# Mutating a nanobody against a *Streptococcus suis* regulatory protein

The target, a regulatory protein from *Streptococcus suis* (possibly a single domain): MNHLIVREHNSLFKIMFQDIFYISTDQENPRILNIITSDHVYRKYGSLKDIEIEAFLTFTRCHRKFLVNLEKVLSIDKQNRKLIFKNKNIRSIECSRRNFKKVEQIWDSI

The starting nanobody, numbered sequentially along its chain: QVQLVESGGGLVQAGGSLTLSCVASGRTSSITRMGWFRQAPGKEREFVAAIILVIGITNYADSVKGRFTISRDDAKNTVYLQMNSLKPEETAVYYCAARASIYVGGPRVAVIYWGQGTQVTVSS

Predicted starting complex, target first:
Amino acid sequence: MNHLIVREHNSLFKIMFQDIFYISTDQENPRILNIITSDHVYRKYGSLKDIEIEAFLTFTRCHRKFLVNLEKVLSIDKQNRKLIFKNKNIRSIECSRRNFKKVEQIWDSI
Amino acid sequence: QVQLVESGGGLVQAGGSLTLSCVASGRTSSITRMGWFRQAPGKEREFVAAIILVIGITNYADSVKGRFTISRDDAKNTVYLQMNSLKPEETAVYYCAARASIYVGGPRVAVIYWGQGTQVTVSS
Repeated sequence: MNHLIVREHNSLFKIMFQDIFYISTDQENPRILNIITSDHVYRKYGSLKDIEIEAFLTFTRCHRKFLVNLEKVLSIDKQNRKLIFKNKNIRSIECSRRNFKKVEQIWDSI
Repeated sequence: QVQLVESGGGLVQAGGSLTLSCVASGRTSSITRMGWFRQAPGKEREFVAAIILVIGITNYADSVKGRFTISRDDAKNTVYLQMNSLKPEETAVYYCAARASIYVGGPRVAVIYWGQGTQVTVSS
């Protein structure tokens, strides 16, 4: 599997993993995932754990609420443990303390 | 580019074991993760196991955890899948995949390369 299928209104969208910056749990509904791309935020029911397993070639868990595509990260703010994306319109996300070393090691190897 | 060649598939009885191999060639230094997927007839391709090469972290589909083991031999550019206690429902074509980070005349991009697959048949 190299994509997610998302239904919005009466349309199905095939969203390639390589086009996703990060995936987050929704603050209001924890059963909903927000899928952040360069031009749209898609929403689908799902679990970060399931995507983390199924898309392990693409995403890295950086926080209990975030899966990130580290190829999309421009820089890492080490003081605040933030990942800053290559697209300025994509909001930076925080890494948890327990995940930060792993994230840095993977990102540095890219 | 990167080429992936799987081997080790075949016919095995339920409860048996097989080891799959995947040899990578070409621009192998660009590969950051490797893994195994499988596709049964009439089903979508599904994740089995993968490894992040720089740090050796592995992950497995829940259905194979404890029975399958992914490992690597960096000197041979080879990744293995040891499959134990095989079940008939694990009959599928098994594909090797590699994620590489490459330049294509601009920003770096990630590309996933696929092997041609190897058939695993588990008889009851």

All structures and binding changes described here were predicted by computation, not observed in experiments.

## Trial 1: N59I

The nanobody's N59, in CDR2, lay against target F56. Per the model, N59I probably impaired recognition severely, and the starting design remained the incumbent. No reliable complex emerged, so the cause was uncertain, but a greasier side chain evidently brought no advantage beside this aromatic ring.

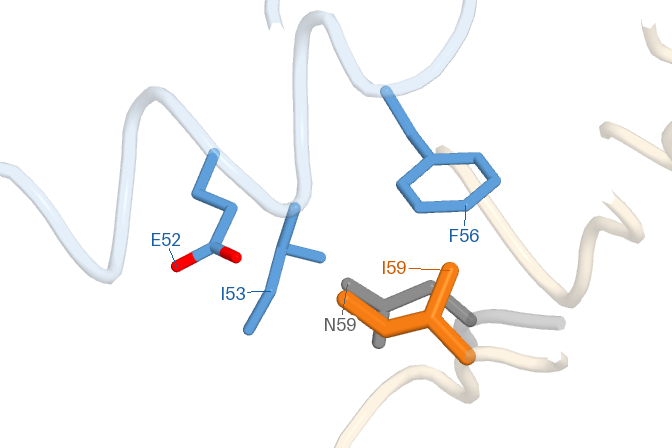
N59I near target E52, I53 and F56, with the old side chain gray, the new one orange and target residues blue. The close-ups each come from a single predicted structure, whose polar contacts are dashed; the text goes by what most predictions agree on, which may be fewer bonds.

## Trial 2: I57T

Binder I57, also in CDR2, rested on target K102. The I57T form was predicted to perform worse than the incumbent and was dropped. Its placement was uncertain. Threonine may have given up contact with the lysine's hydrocarbon stem without offering a complementary charge.

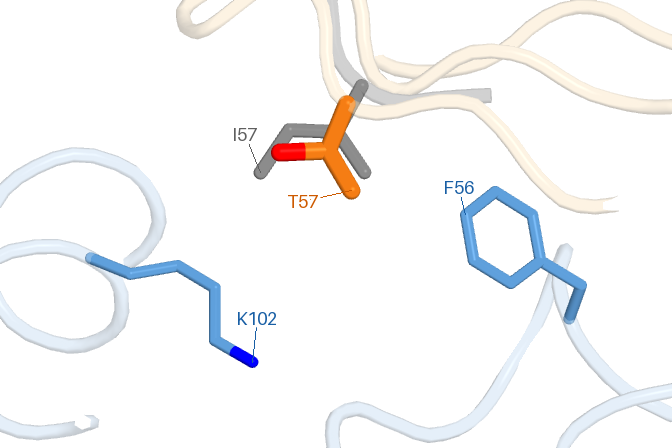
I57T with target F56 and K102.

## Trial 3: I55T

CDR2 residue I55 leaned on Q105 and I106 in a target helix. The I55T variant was predicted to bind worse and was set aside. The model could not place it with confidence. Threonine keeps isoleucine's branching, but its hydroxyl plausibly suited the nonpolar I106 poorly.

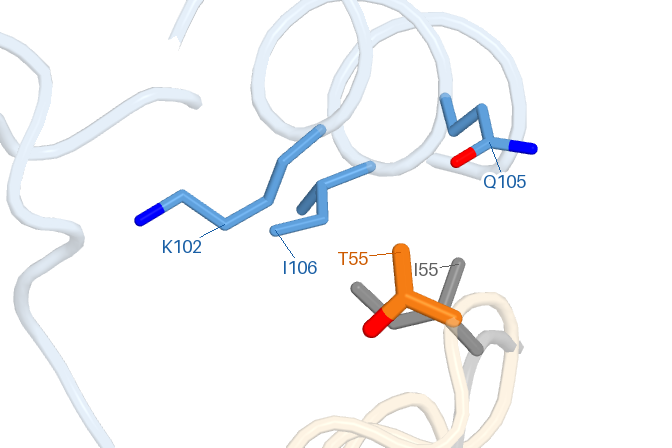
I55T beside target K102, Q105 and I106.

## Trial 4: N59R

Arginine replaced binder N59, the neighbor of target F56. The predicted binding outlook was negative, and the incumbent stayed. No dependable binding geometry was found. Together with N59I, this suggested that the site preferred a compact, neutral, polar side chain.

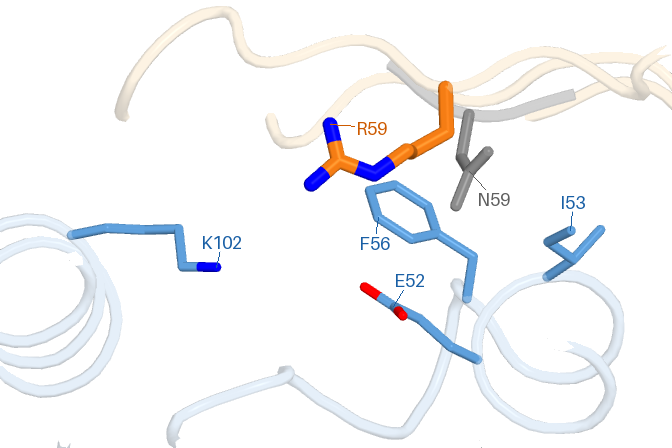
N59R among target E52, I53, F56 and K102.

## Trial 5: A50S and R108K

Binder A50, in CDR2, touched target F56, while R108, in CDR3, lay against target I110 and hydrogen-bonded to its backbone. In the model, the double change seemed to hurt badly, and it was discarded. The complex was poorly defined. A hydroxyl beside F56 or the loss of arginine's guanidinium could have been responsible, but the two were not separated.

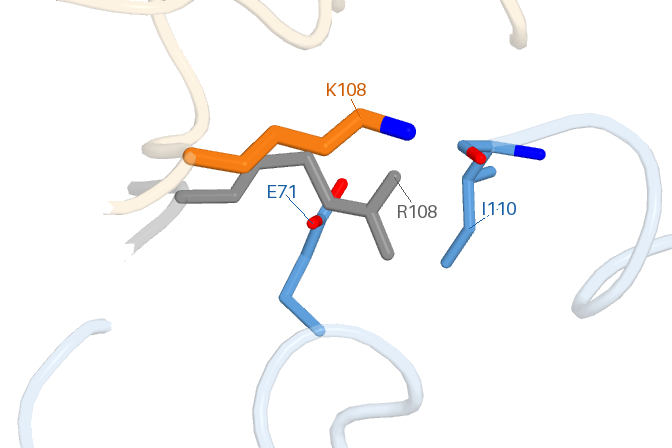
R108K with target E71 and I110.

## Trial 6: T32S

Binder T32, in CDR1, had no persistent contact with the target. T32S was predicted to be an improvement and became the incumbent. The serine only grazed target I110, too little to explain the gain. Removing a methyl group may have let the loop settle more comfortably.

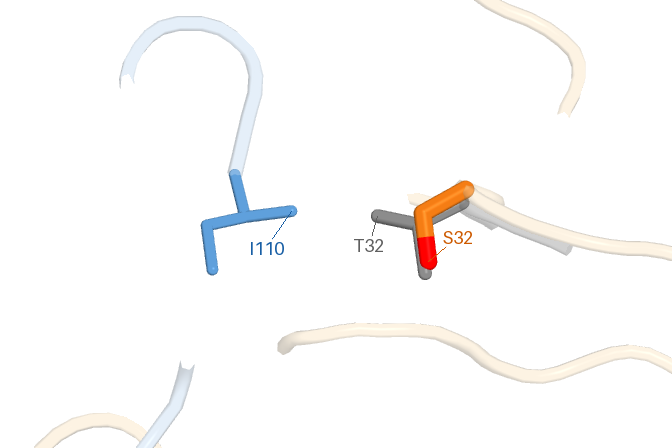
T32S near target I110.

## Trial 7: S32F

Phenylalanine replaced the binder's new S32, which had just brushed target I110. Per the model, S32F probably impaired recognition, so serine was kept.

The ring reached target E71 and I110, and binder R99 gained a hydrogen bond to target T58. However, binder S101 and R108 lost their hydrogen bonds to target E71 and the I110 backbone, respectively, and binder I112 left target L57. The added bulk apparently disturbed CDR3.

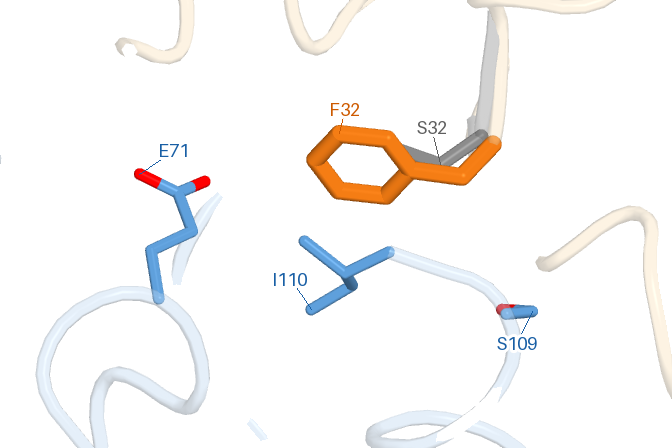
S32F beside target E71, S109 and I110.

## Trial 8: I52W and S101K

Binder I52, in CDR2, bridged target F56 and I106, and S101, in CDR3, hydrogen-bonded to target E71. The double mutant was predicted to perform far worse than the incumbent and was rejected. It had no trustworthy docking position. Tryptophan may have overfilled a snug hydrophobic site, although the lysine could also have contributed.

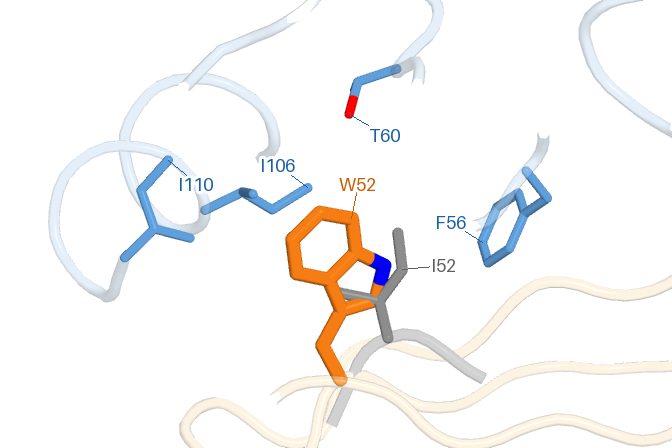
I52W among target F56, T60, I106 and I110.

## Trial 9: V54Y

Binder V54, in CDR2, sat against target I106 and S109. The V54Y variant was predicted to bind much worse and was not retained. Its orientation was unresolved, but a large aromatic ring may not have fitted where valine lay close to the helix.

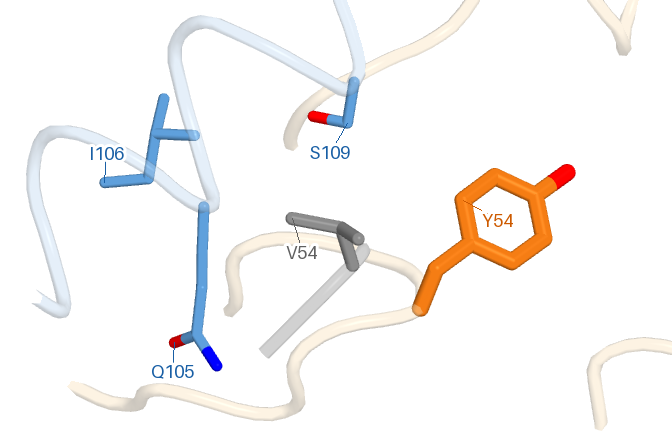
V54Y with target Q105, I106 and S109.

## Trial 10: I57E

Glutamate replaced binder I57, which had made nonpolar contact with target K102. The predicted binding outlook was strongly positive, and I57E joined T32S in the incumbent.

The glutamate formed a salt bridge with K102 and also rested against target F56. Like charges came close as well: binder E57 to target E52, binder D62 to target D50, and binder K65 to target K49. The salt bridge probably outweighed these repulsions. Since threonine had fared poorly here, charge and reach seemed to matter more than polarity alone.

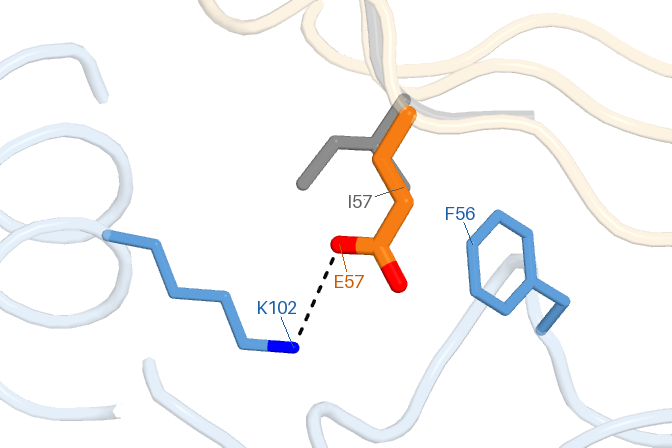
I57E beside target F56 and K102.

## Trial 11: I55V and Y103R

Binder I55 now touched target K102, Q105 and I106, whereas Y103, in CDR3, had no lasting target contact. In the model, the paired change seemed to help, and both mutations entered the incumbent.

V55 kept Q105 and I106 but no longer reached K102. R103 made no stable contact, and binder R108 lost its hydrogen bond to the target I110 backbone. Valine might have left more room for the neighboring salt bridge, but neither mutation could be credited alone.

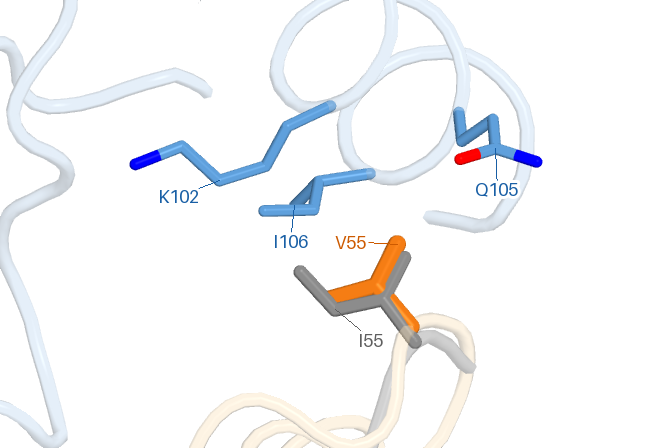
I55V with target K102, Q105 and I106.

## Trial 12: N59W and R99Q

Binder N59 lay against target I53 and F56. R99, in CDR3, hydrogen-bonded to the target L57 backbone and to T58, which it also leaned on. The pair was predicted to be a major setback and was discarded.

W59 touched target E52 and F56 but not I53. Q99 kept the backbone bond and rested on L57, but lost T58. Binder F47 and V55 also separated from target E54 and I106, respectively. Tryptophan's bulk, glutamine's shorter reach or both may have been to blame.

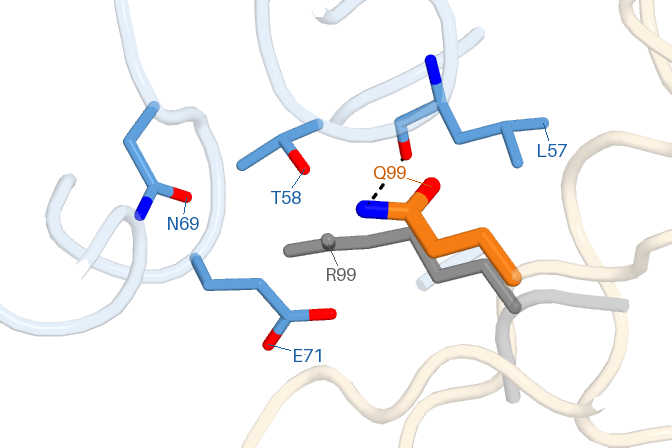
R99Q near target L57, T58, N69 and E71.

## Trial 13: V55Y and I112L

Binder V55 contacted target Q105 and I106, and I112, in CDR3, contacted target L57. Per the model, these mutations together probably impaired recognition, and neither was kept. Y55 exchanged its helix partners for target K102, while L112 only skimmed L57. Either loss of hydrophobic contact could have accounted for the decline.

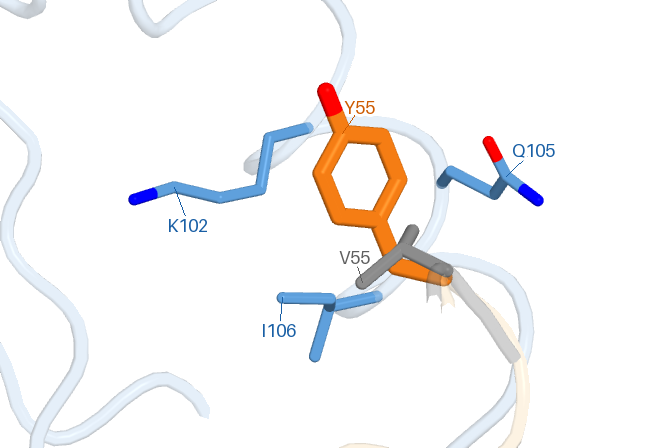
V55Y beside target K102, Q105 and I106.

## Trial 14: I51L and I52A

In CDR2, binder I51 grazed target F56, and I52 spanned target F56 and I106. This form was predicted to perform far worse than the incumbent, which stood.

L51 still grazed F56, and A52 touched F56 alone. Binder V54 shifted from target I106 to Q105, and binder R99 gained a bond to the target T58 backbone. Uncovering I106 was a plausible cause, although an effect of I51L on the loop could not be excluded.

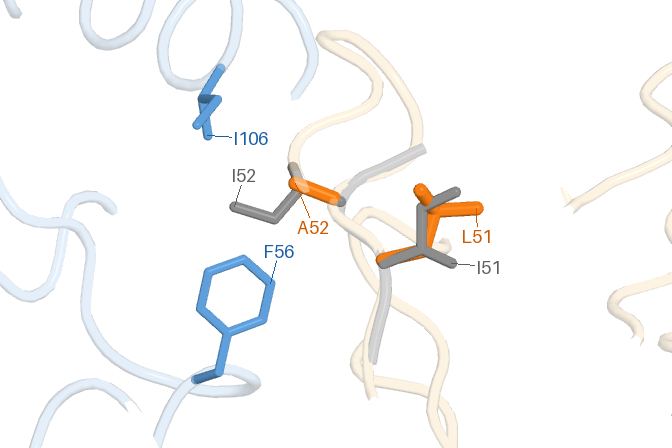
I52A and I51L with target F56 and I106.

## Trial 15: V55L

Leucine replaced binder V55, the partner of target Q105 and I106. The V55L variant was predicted to bind much worse, so valine stayed.

L55 kept both contacts and added target K102. Binder R99 gained a hydrogen bond to target N69, and binder E57 moved away from target E52. These contacts did not explain the decline. The position may have needed a nonpolar residue branched at the beta carbon, as valine and isoleucine are.

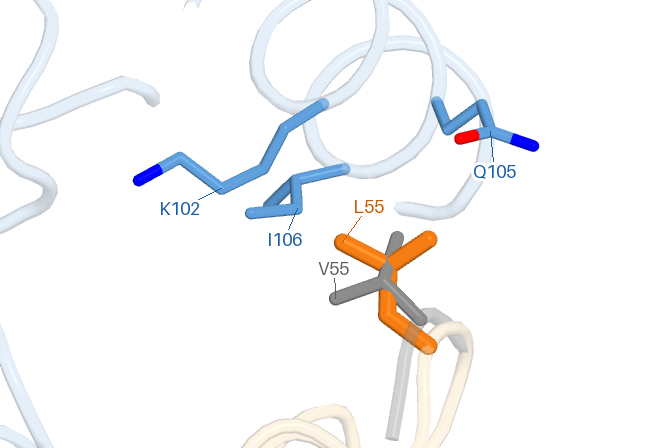
V55L against target K102, Q105 and I106.

## Trial 16: R33K

Binder R33, in CDR1, hydrogen-bonded to target T60 and the backbones of F56 and F59, while resting on L57. The predicted binding outlook for R33K was strongly negative, and arginine was retained.

Lysine preserved these contacts and leaned on F56, while binder R99 gained contact with target L57 and a salt bridge to E71. Yet binder F47, V54 and V55 lost target E54, S109 and I106, respectively, with V54 now touching Q105. Arginine's broad, flat guanidinium probably held the interface in a register that lysine's amine could not.

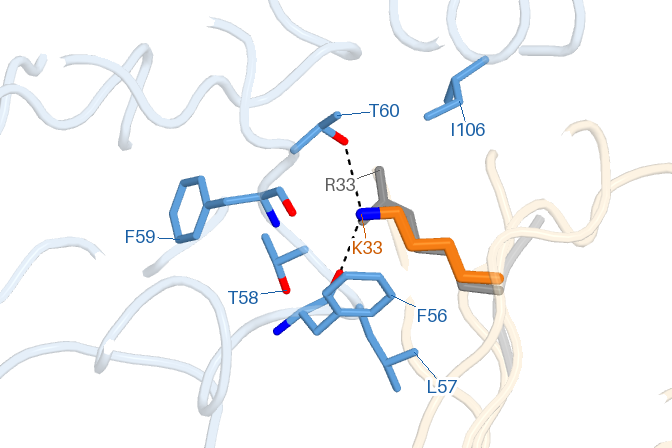
R33K among target F56, L57, T58, F59, T60 and I106.

## Trial 17: S101R and V104E

In CDR3, binder S101 hydrogen-bonded to target E71, and V104 had no regular target contact. In the model, the combined change seemed to do little, so the incumbent was unchanged.

R101 formed a salt bridge with E71, bonded to the target I110 backbone and lay against both residues. E104 made no lasting contact. The cost of immobilizing an exposed arginine, or an effect of E104, may have offset the new interactions.

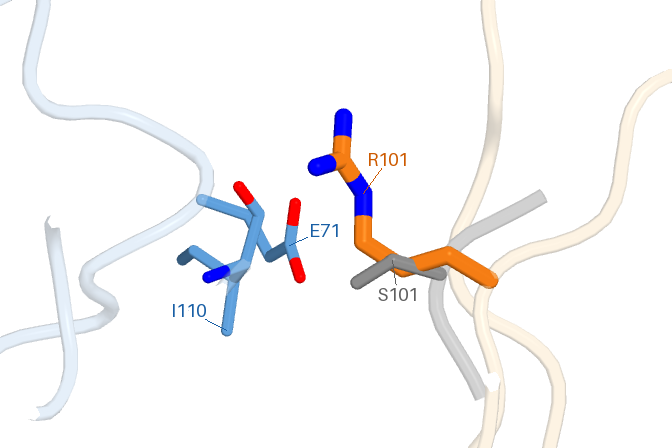
S101R with target E71 and I110.

## Trial 18: R33D

Aspartate replaced binder R33, which had bonded to target T60 and the F56 and F59 backbones. R33D was predicted to be a large setback and was rejected. No credible complex was obtained. A short, acidic side chain presumably could neither reach the backbone carbonyls nor donate hydrogen bonds to them.

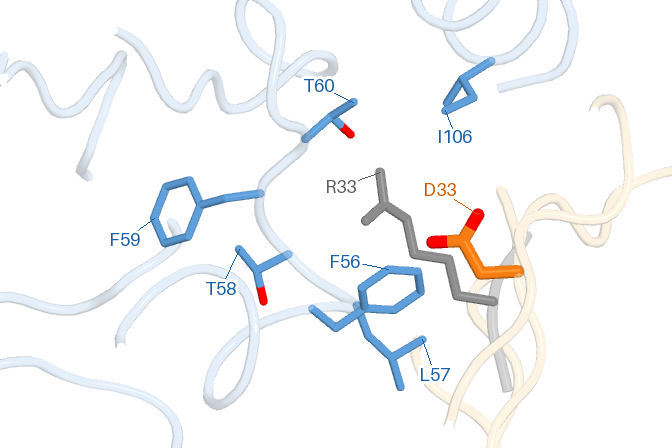
R33D near target F56, L57, T58, F59, T60 and I106.

## Trial 19: A97N

Binder A97, at the base of CDR3, lightly touched target L57. Per the model, A97N probably impaired recognition severely, and alanine stayed. Asparagine pressed against L57, while binder F37 and I112 lost contact with it. A polar amide had apparently displaced better hydrophobic partners.

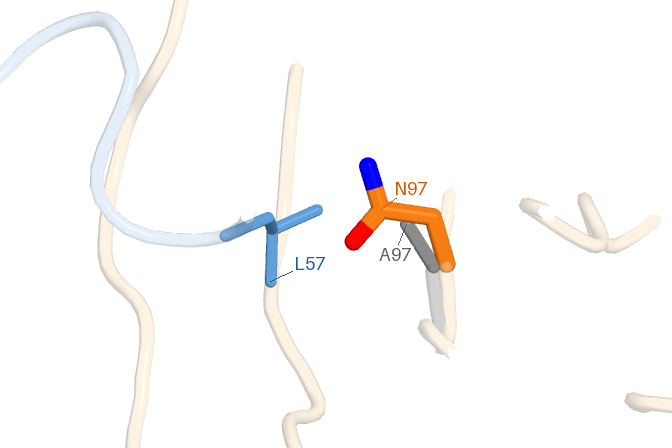
A97N beside target L57.

## What the target wanted from a binder

The best design carried T32S, I55V, I57E and Y103R. It had a confidently modelled interface and was predicted to bind far better than the starting nanobody.

Its sequence: QVQLVESGGGLVQAGGSLTLSCVASGRTSSISRMGWFRQAPGKEREFVAAIILVVGETNYADSVKGRFTISRDDAKNTVYLQMNSLKPEETAVYYCAARASIRVGGPRVAVIYWGQGTQVTVSS

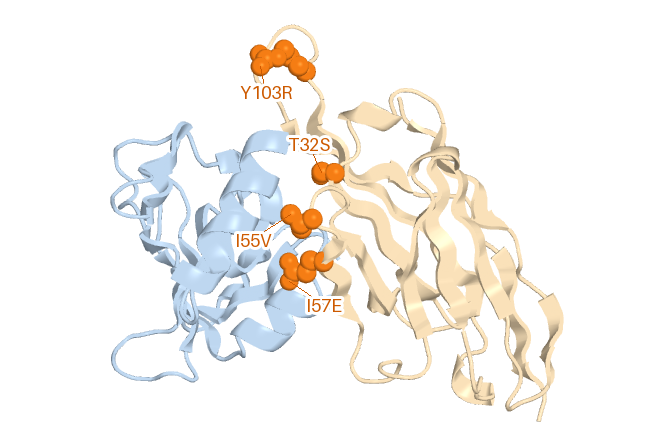
The final complex, with the target pale blue, the binder pale orange and side chains that differ from the start as orange spheres.

The predictions favored a close hydrophobic fit around the target's F56 and L57. Binder F47, A50 and I52 met F56, while F37 and I112 met L57, with a small alanine at 97 leaving them room. Arginine at binder position 33 anchored this loop through its backbone, and even lysine was a poor substitute. Binder R99 added hydrogen bonds to target L57 and T58, and a compact asparagine was preferred at binder position 59.

Along the target helix bearing I106, the predictions favored modest, beta-branched hydrophobic residues: binder I52, V54 and valine or isoleucine at 55. The clearest single gain came from glutamate at binder position 57, opposite target K102. Near target E71 and I110, serine suited binder position 32 and sufficed at 101.

The predictions argued against aromatic bulk at binder positions 32 and 54, threonine or leucine at 55, and a polar amide at 97. Extra contacts were no guarantee of better predicted binding, especially when they displaced existing ones.